# Fitting a nanobody to a helical face of a DUF1476 protein

The binder covers a mostly helical surface of a DUF1476 domain-containing protein from Methylobacterium. Small alanines and larger nonpolar side chains lie there among charged arginine, glutamate and aspartate residues.

Target sequence: MLKAFEERERAAELLFVRGEEMRFAAHCYAVRSLAAYAMRKLGVDGQTSEAYARALIATLIEGVADDEALITRVQADLAANGVDVPLAELRIELMRSTAQTAGAAGLMSAELNQSSRSQPVV

Starting nanobody: QVQLVESGGGLVQAGGSLRLSCAASERTVRFYTMGWFRQAPGKEREFVAAIDPLGDLTDYADSVKGRFTISRDNNKNTISLQMNSLKPEDTAVYYCAAAEPLLVVRSEKDYDHWGQGTQVTVSS

Predicted starting complex, target first:
């Protein structure tokens, strides 16, 4: 088995990651940010906030969830814990998080392509 | 259409143990917060325990804390309640319930799907 060749071929394939896969990953990070925003309104500890984010992301990964369904679920979760947040506020926050995450992902992708930095960075 | 069926109830002496199970009809239950409630004769239904969808968080009523353990197996679509050091005051019909909120919740109004219940009787 030629493991060195397999690792190099895998690295080349990762450089050609599909645009939709990168956009989906950026969206998951944006949803995580929305989850953190919502959990700050409840004042929960970090463990609870992390658990909520994982559960919310799991629903996204497992289904074709649109943004309205996600913010509606977040609103219901907050309301069940005594905090009323307008749907419009959550929609704006998700849009803001999506823009910030997409910008960060674009910078990371450009840095990897332009800098020619190899695997040993980490 | 989530359907919940409890099992494992029965008669046990004080100090004993029982394990309740709740079988869910659909795999979508793995995206629900799951809870156990109980209702003793002549009393209102009360919260016992809850577990979040991924099993990361649990919550317990003070009266059962340290004696009861809620768990879930999402591969088998089952939720369990291990009841140790049982007391006569634990005698009740125990209900499994599912809630759409992704955080653990204590209020029965937040639970949308309910089982038919299983009787637990703890004798002196």
């Amino acid at each position: 088995m030629l493991k060195a060749f397999e690792e190099r071929e895998r690295a080349a394939e990762l450089l050609f990651v599909r645009g939709e896969e990168m956009r989906f990953a950026a969206h998951c990070y944006a949803v995580r940010s929305l989850a953190a925003y919502a959990m700050r309104k409840l004042g929960v500890d970090g463990q609870t906030s992390e658990a909520y984010a994982r559960a919310l992301i799991a629903t996204l990964i497992e289904g074709v969830a649109d943004d309205e369904a996600l913010i509606t679920r977040v609103q219901a979760d907050l309301a069940a814990n005594g905090v009323d947040v307008p749907l419009a506020e959550l929609r704006i926050e998700l849009m803001r998080s999506t823009a910030q995450t997409a910008g960060a992902a674009g910078l990371m992708s450009a840095e990897l392509n332009q800098s020619s930095r190899s695997q040993p960075v980490v | 259409q989530v359907q919940l069926v409890e099992s494992g109830g029965g008669l046990v002496q004080a100090g004993g143990s029982l394990r309740l199970s709740c079988a869910a009809s659909e795999r979508t239950v793995r995206f629900y917060t799951m809870g156990w409630f109980r209702q003793a004769p002549g009393k209102e239904r009360e919260f016992v325990a809850a577990i979040d969808p991924l099993g990361d968080l649990t919550d317990y009523a003070d009266s059962v804390k340290g004696r009861f353990t809620i768990s879930r197996d999402n591969n088998k679509n089952t939720i369990s309640l291990q009841m140790n050091s049982l007391k006569p005051e634990d005698t009740a019909v125990y209900y499994c319930a599912a809630a759409e909120p992704l955080l653990v919740v204590r209020s029965e109004k937040d639970y949308d799907h309910w089982g038919q219940g299983t009787q637990v009787t703890v004798s002196s």

Numbering runs sequentially along each chain, with no antibody scheme. All structures and binding changes here are computed predictions, not measurements. Each variant is compared with its parent, the best design up to that point.

## Variant 1

Substitution: leucine 54 to tyrosine, in CDR2; predicted classification: affinity-reducing. The binder's Leu54 rests against the target's Arg54 and Ala55. Tyrosine keeps the arginine but trades Ala55 for Ala58, suggesting that its long, flat ring fits this spot less well.

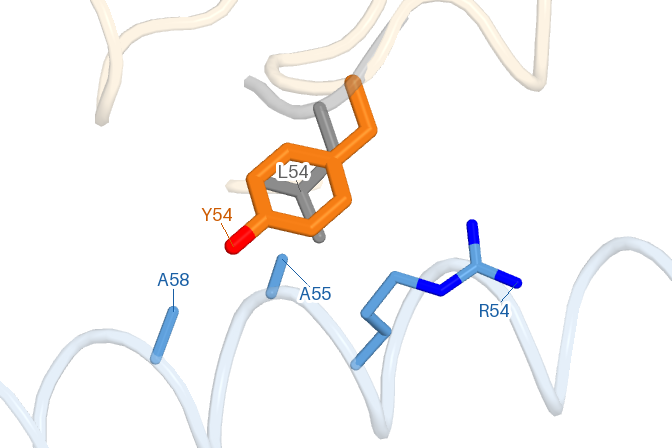
Leucine 54 to tyrosine beside Arg54, Ala55 and Ala58, with the old side chain gray, the new one orange and target residues blue. Only one of the repeated predictions is pictured each time, with dashes for its possible hydrogen bonds; the text counts only contacts that most of the models share.

## Variant 2

Leucine 54 to alanine is predicted to diminish affinity sharply. The model no longer places the binder with confidence. A lone methyl group probably cannot reach across the target's Arg54 and Ala55 as leucine does.

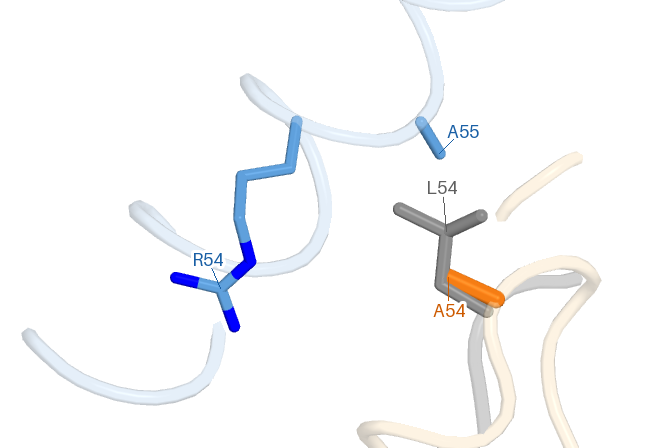
Leucine 54 to alanine, with target Arg54 and Ala55.

## Variant 3

With phenylalanine 31 to histidine in CDR1 and aspartate 110 to serine in CDR3, the modelled interaction is strengthened. Histidine retains phenylalanine's contacts with target Ala58, Thr59 and Glu62, and its polar ring allows a hydrogen bond to Glu62. Asp110 only grazes target Ala80, and serine makes no lasting contact. The new bond is a plausible cause, but neither substitution is tested alone. Both pass into the new parent.

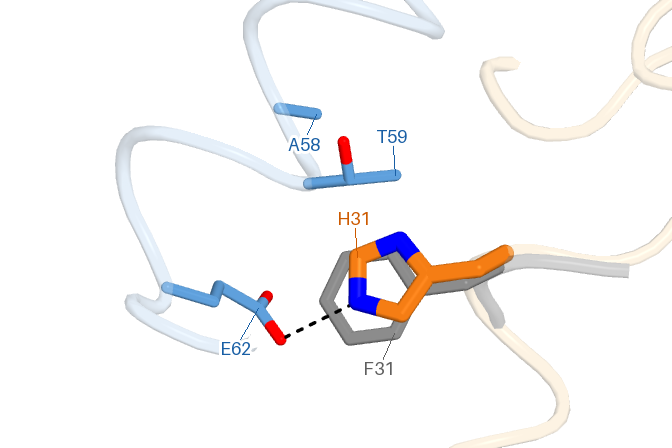
Phenylalanine 31 to histidine, with target Ala58, Thr59 and Glu62.

## Variant 4

Aspartate 56 to threonine in CDR2, with leucine 102 to lysine in CDR3, versus the parent: much weaker predicted binding. No reliable pose emerges. In the parent, Asp56 touches target Ala51 and forms a salt bridge with Arg54, while Leu102 nestles among Tyr52, Ala55, Leu56 and Arg73. Losing the bridge or putting a charge in that largely nonpolar site could each be responsible.

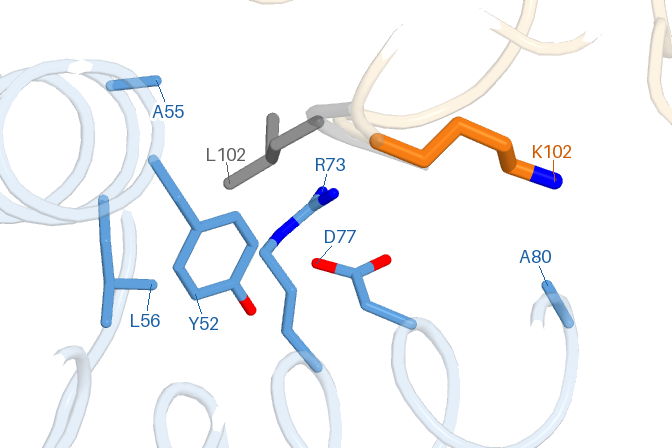
Leucine 102 to lysine, laid onto the parent's pose, with target Tyr52, Ala55, Leu56, Arg73, Asp77 and Ala80.

## Variant 5

Introduced into CDR2, leucine 57 to asparagine is a large setback for predicted binding. Leucine lies against target Thr48 and Ala51, whereas asparagine merely brushes these and Gln47. The shorter, polar amide seems a poor cover for their methyl groups.

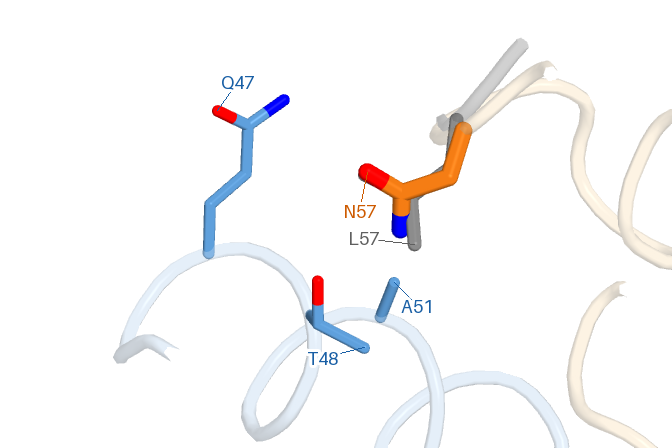
Leucine 57 to asparagine, with target Gln47, Thr48 and Ala51.

## Variant 6

If aspartate 56 to glutamine and glutamate 100 to asparagine go ahead, the parent is expected to remain the better binder. Gln56 still touches target Ala51, but the salt bridge to Arg54 becomes a hydrogen bond. In CDR3, Asn100 keeps the backbone hydrogen bond to target Arg73. Both substitutions remove a negative charge near an arginine, so either may contribute.

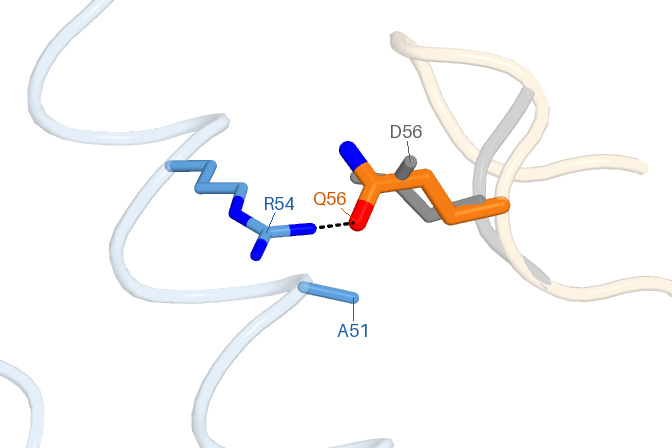
Aspartate 56 to glutamine, with target Ala51 and Arg54.

## Variant 7

Substitution: valine 104 to isoleucine, in CDR3; predicted classification: affinity-enhancing. Neither residue makes sustained contact with the target. Nearby, the binder's Glu100 exchanges its backbone hydrogen bond to target Arg73 for a salt bridge. The extra carbon may adjust the loop, though the contacts do not show how. Ile104 is carried forward.

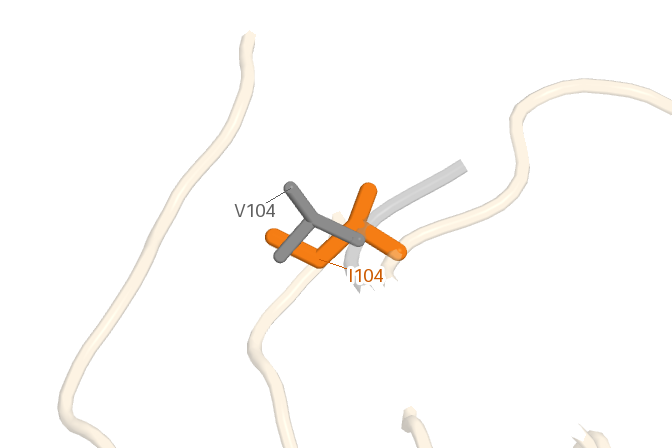
Valine 104 to isoleucine, with no target residue near enough to draw.

## Variant 8

Arginine 30 to proline in CDR1, together with glutamate 100 to leucine, appears to lower predicted affinity. Arg30 loses its salt bridge to target Glu62, and Leu100 holds Arg73 only by a backbone hydrogen bond. Proline takes over the packing against Ala58, Thr59 and Glu62 from the binder's His31. New contacts from Pro101 to target Ala80 and Leu102 to Thr59 apparently do not compensate.

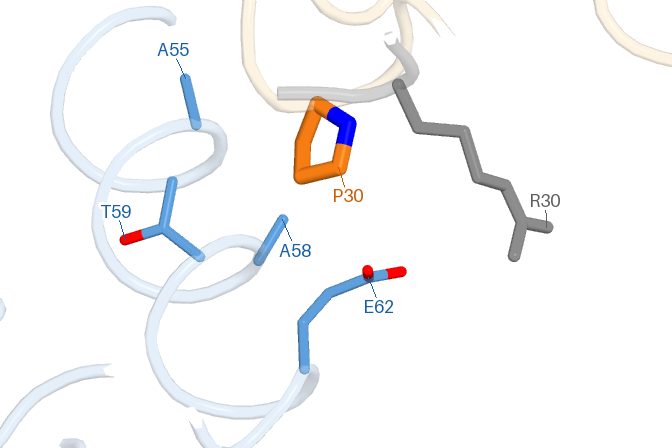
Arginine 30 to proline, with target Ala55, Ala58, Thr59 and Glu62.

## Variant 9

In the leucine 102 to proline variant, the computed interaction is greatly weakened, and the pose becomes uncertain. Besides filling the site by target Tyr52 and Leu56, Leu102 hydrogen-bonds to Asp77 through its backbone. Proline has less reach and no backbone NH, so it probably disrupts both roles.

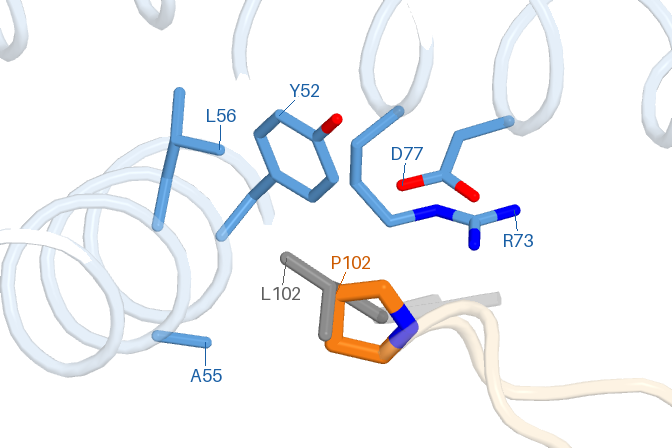
Leucine 102 to proline, laid onto the parent's pose, with target Tyr52, Ala55, Leu56, Arg73 and Asp77.

## Variant 10

Leucine 103 to proline, in CDR3, versus the parent: far weaker predicted binding. Leucine contacts target Met39 and Tyr52, a natural hydrophobic match. With proline the model finds no trustworthy arrangement, perhaps because the ring both withdraws that packing and constrains the loop.

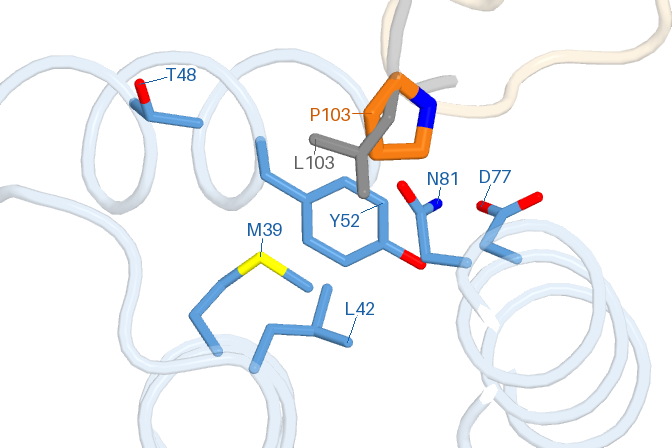
Leucine 103 to proline, laid onto the parent's pose, with target Met39, Leu42, Thr48, Tyr52, Asp77 and Asn81.

## Variant 11

In this binder, histidine 31 to glycine is a setback for predicted binding. Without a side chain, the position loses its hold on target Ala58, Thr59 and Glu62, which likely explains the decline. The binder's Glu100 also reverts to a backbone hydrogen bond with Arg73, while Pro101 meets Ala80.

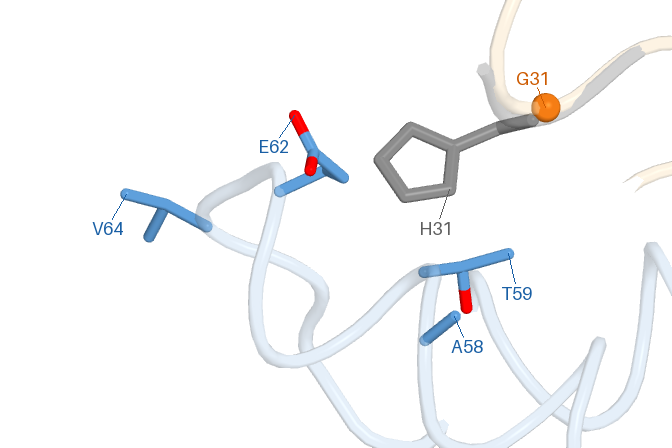
Histidine 31 to glycine, with target Ala58, Thr59, Glu62 and Val64.

## Variant 12

If proline 101 to leucine is made in CDR3, the parent is expected to be outperformed. Proline skims target Arg73 and Asp77, while leucine settles against Ala76, Asp77 and Ala80. The binder's Leu103 gains packing and a backbone hydrogen bond with Asp77, and His31 gains a backbone hydrogen bond with Arg73, although Glu100 loses its salt bridge. Removing proline's constraint may let the loop seat better. This variant becomes the parent.

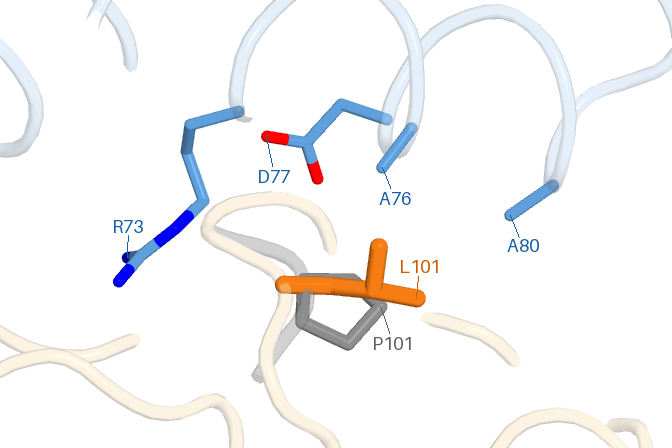
Proline 101 to leucine, with target Arg73, Ala76, Asp77 and Ala80.

## Variant 13

Substitution: leucine 102 to proline, now beside Leu101; predicted classification: strongly affinity-reducing. Again there is no dependable pose. The altered neighbor evidently cannot replace Leu102's packing around target Tyr52 or its backbone bond to Asp77.

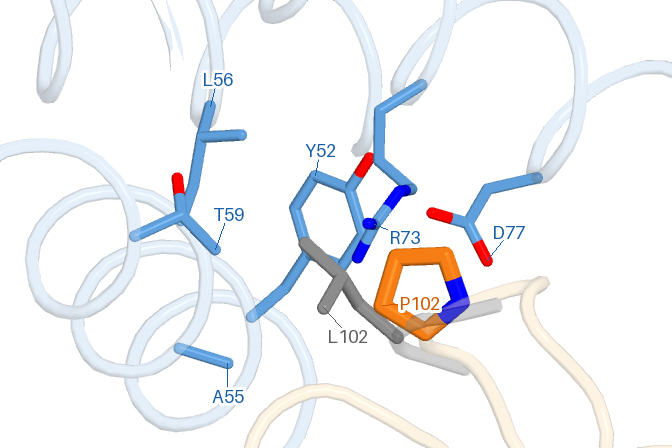
Leucine 102 to proline, laid onto the parent's pose, with target Tyr52, Ala55, Leu56, Thr59, Arg73 and Asp77.

## Variant 14

Glutamate 100 to isoleucine, paired with leucine 101 to proline, is predicted to diminish affinity greatly. Ile100 makes a backbone hydrogen bond to target Arg73, which glutamate hardly touches in this parent. Pro101 keeps Ala80 but loses Ala76 and Asp77, and the links from His31 to Arg73 and Leu103 to Asp77 disappear. Restoring proline plausibly accounts for some of the loss, though isoleucine may add to it.

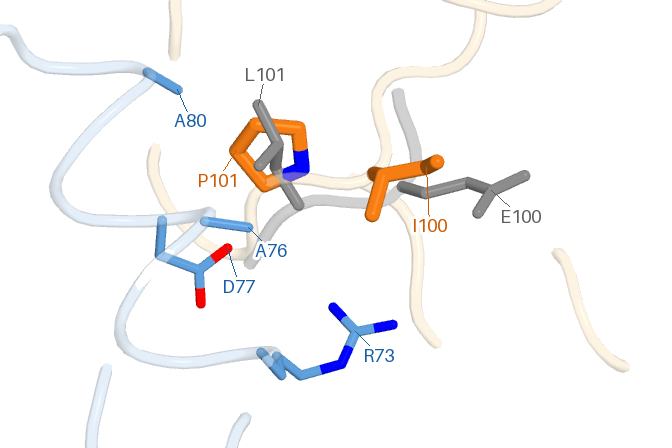
Leucine 101 to proline and glutamate 100 to isoleucine, with target Arg73, Ala76, Asp77 and Ala80.

## Variant 15

In the variant combining leucine 54 to phenylalanine and leucine 103 to glutamate, the modelled interaction is much weakened. Phe54 keeps target Arg54 and Ala55 and adds Ala58. Glu103 retains Tyr52 and Asp77, backbone bond included, but loses Met39. A carboxylate beside Asp77 is a likely liability, although the phenylalanine may share the blame.

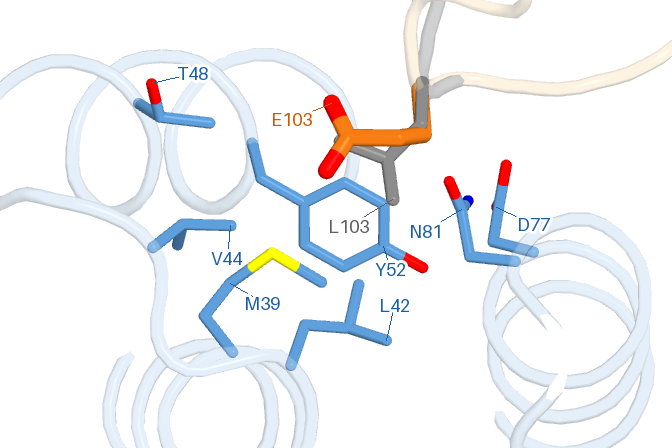
Leucine 103 to glutamate, with target Met39, Leu42, Val44, Thr48, Tyr52, Asp77 and Asn81.

## Variant 16

Leucine 54 to valine versus the parent: weaker predicted binding. Valine reaches target Ala55 but not Arg54, and the binder's Asp56 loses contact with Ala51. Alongside the alanine and tyrosine results, this suggests that the site selects for leucine's length and shape.

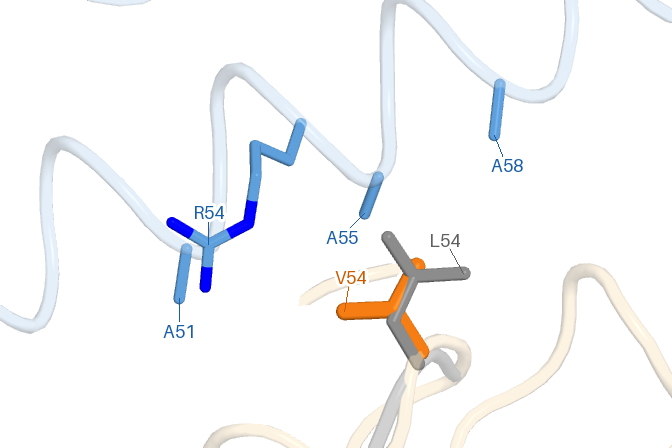
Leucine 54 to valine, with target Ala51, Arg54, Ala55 and Ala58.

## Variant 17

Introduced here, leucine 101 to serine is roughly neutral for predicted binding, so the parent stays. Serine replaces packing on target Ala76, Asp77 and Ala80 with a hydrogen bond to Asp77. The links from His31 to Arg73 and Leu103 to Asp77 go, while Leu54 gains Ala58 and Glu100 regains its backbone bond to Arg73. Leucine's bulk thus seems dispensable, and avoiding proline may matter more.

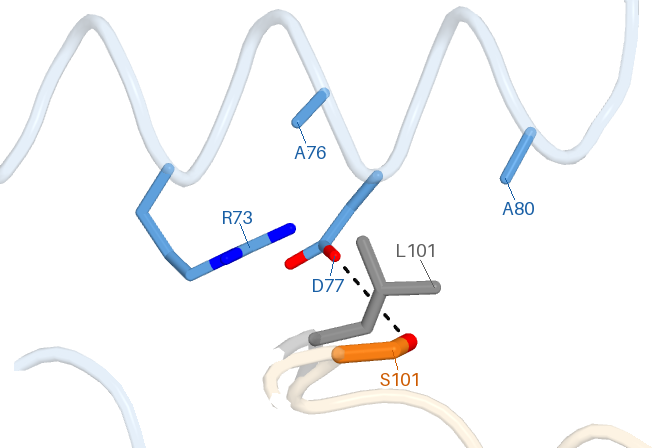
Leucine 101 to serine, with target Arg73, Ala76, Asp77 and Ala80.

## Variant 18

If leucine 102 to tyrosine goes ahead, the parent is expected to be about matched. Tyrosine preserves leucine's contacts and adds a hydrogen bond to target Thr59. The binder's His31 also bonds to Thr59, Tyr32 meets Arg73, and Leu54 meets Ala58. The site appears to accept a ring, but the extra contacts bring no clear gain, and leucine is retained.

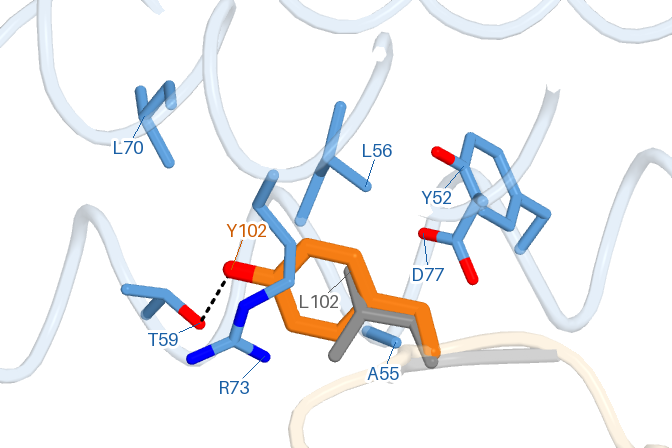
Leucine 102 to tyrosine, with target Tyr52, Ala55, Leu56, Thr59, Leu70, Arg73 and Asp77.

## What the target asks of a binder

The best design is variant 12, carrying His31, Leu101, Ile104 and Ser110. It has a confidently modelled interface and is predicted to bind far better than the starting nanobody.

Final sequence: QVQLVESGGGLVQAGGSLRLSCAASERTVRHYTMGWFRQAPGKEREFVAAIDPLGDLTDYADSVKGRFTISRDNNKNTISLQMNSLKPEDTAVYYCAAAELLLIVRSEKSYDHWGQGTQVTVSS

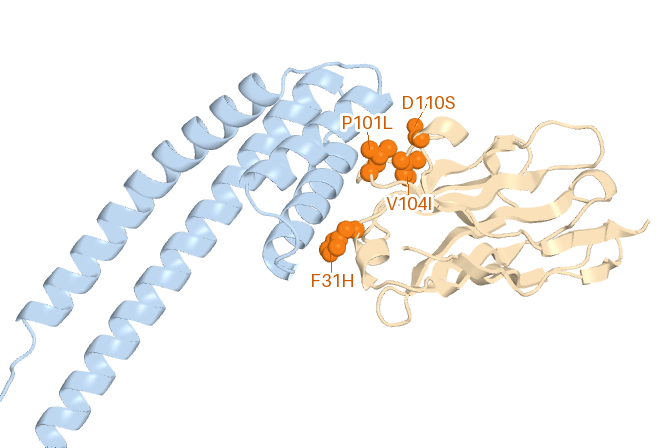
The final complex, with the target pale blue, the binder pale orange and side chains that differ from the start as orange spheres.

The predictions favor a hydrophobic center: leucine or tyrosine at binder position 102 against target Tyr52, Ala55 and Leu56, and leucine at 103 against Met39 and Tyr52. Both positions hydrogen-bond to Asp77 through the backbone. In CDR2, they favor leucine at 54 over Arg54 and Ala55, and leucine at 57 over Thr48 and Ala51.

Around this center, they favor histidine at 31 by Glu62, leucine or serine at 101 by Asp77, and isoleucine at 104, whose effect seems indirect. Keeping Asp56 opposite Arg54 looks prudent, as does keeping Arg30 and Glu100, though none is changed alone.

They disfavor proline at 101 through 103, glycine at 31, asparagine at 57, and smaller residues or tyrosine at 54. Charges at 102 and 103 also look risky, on the weaker evidence of paired substitutions.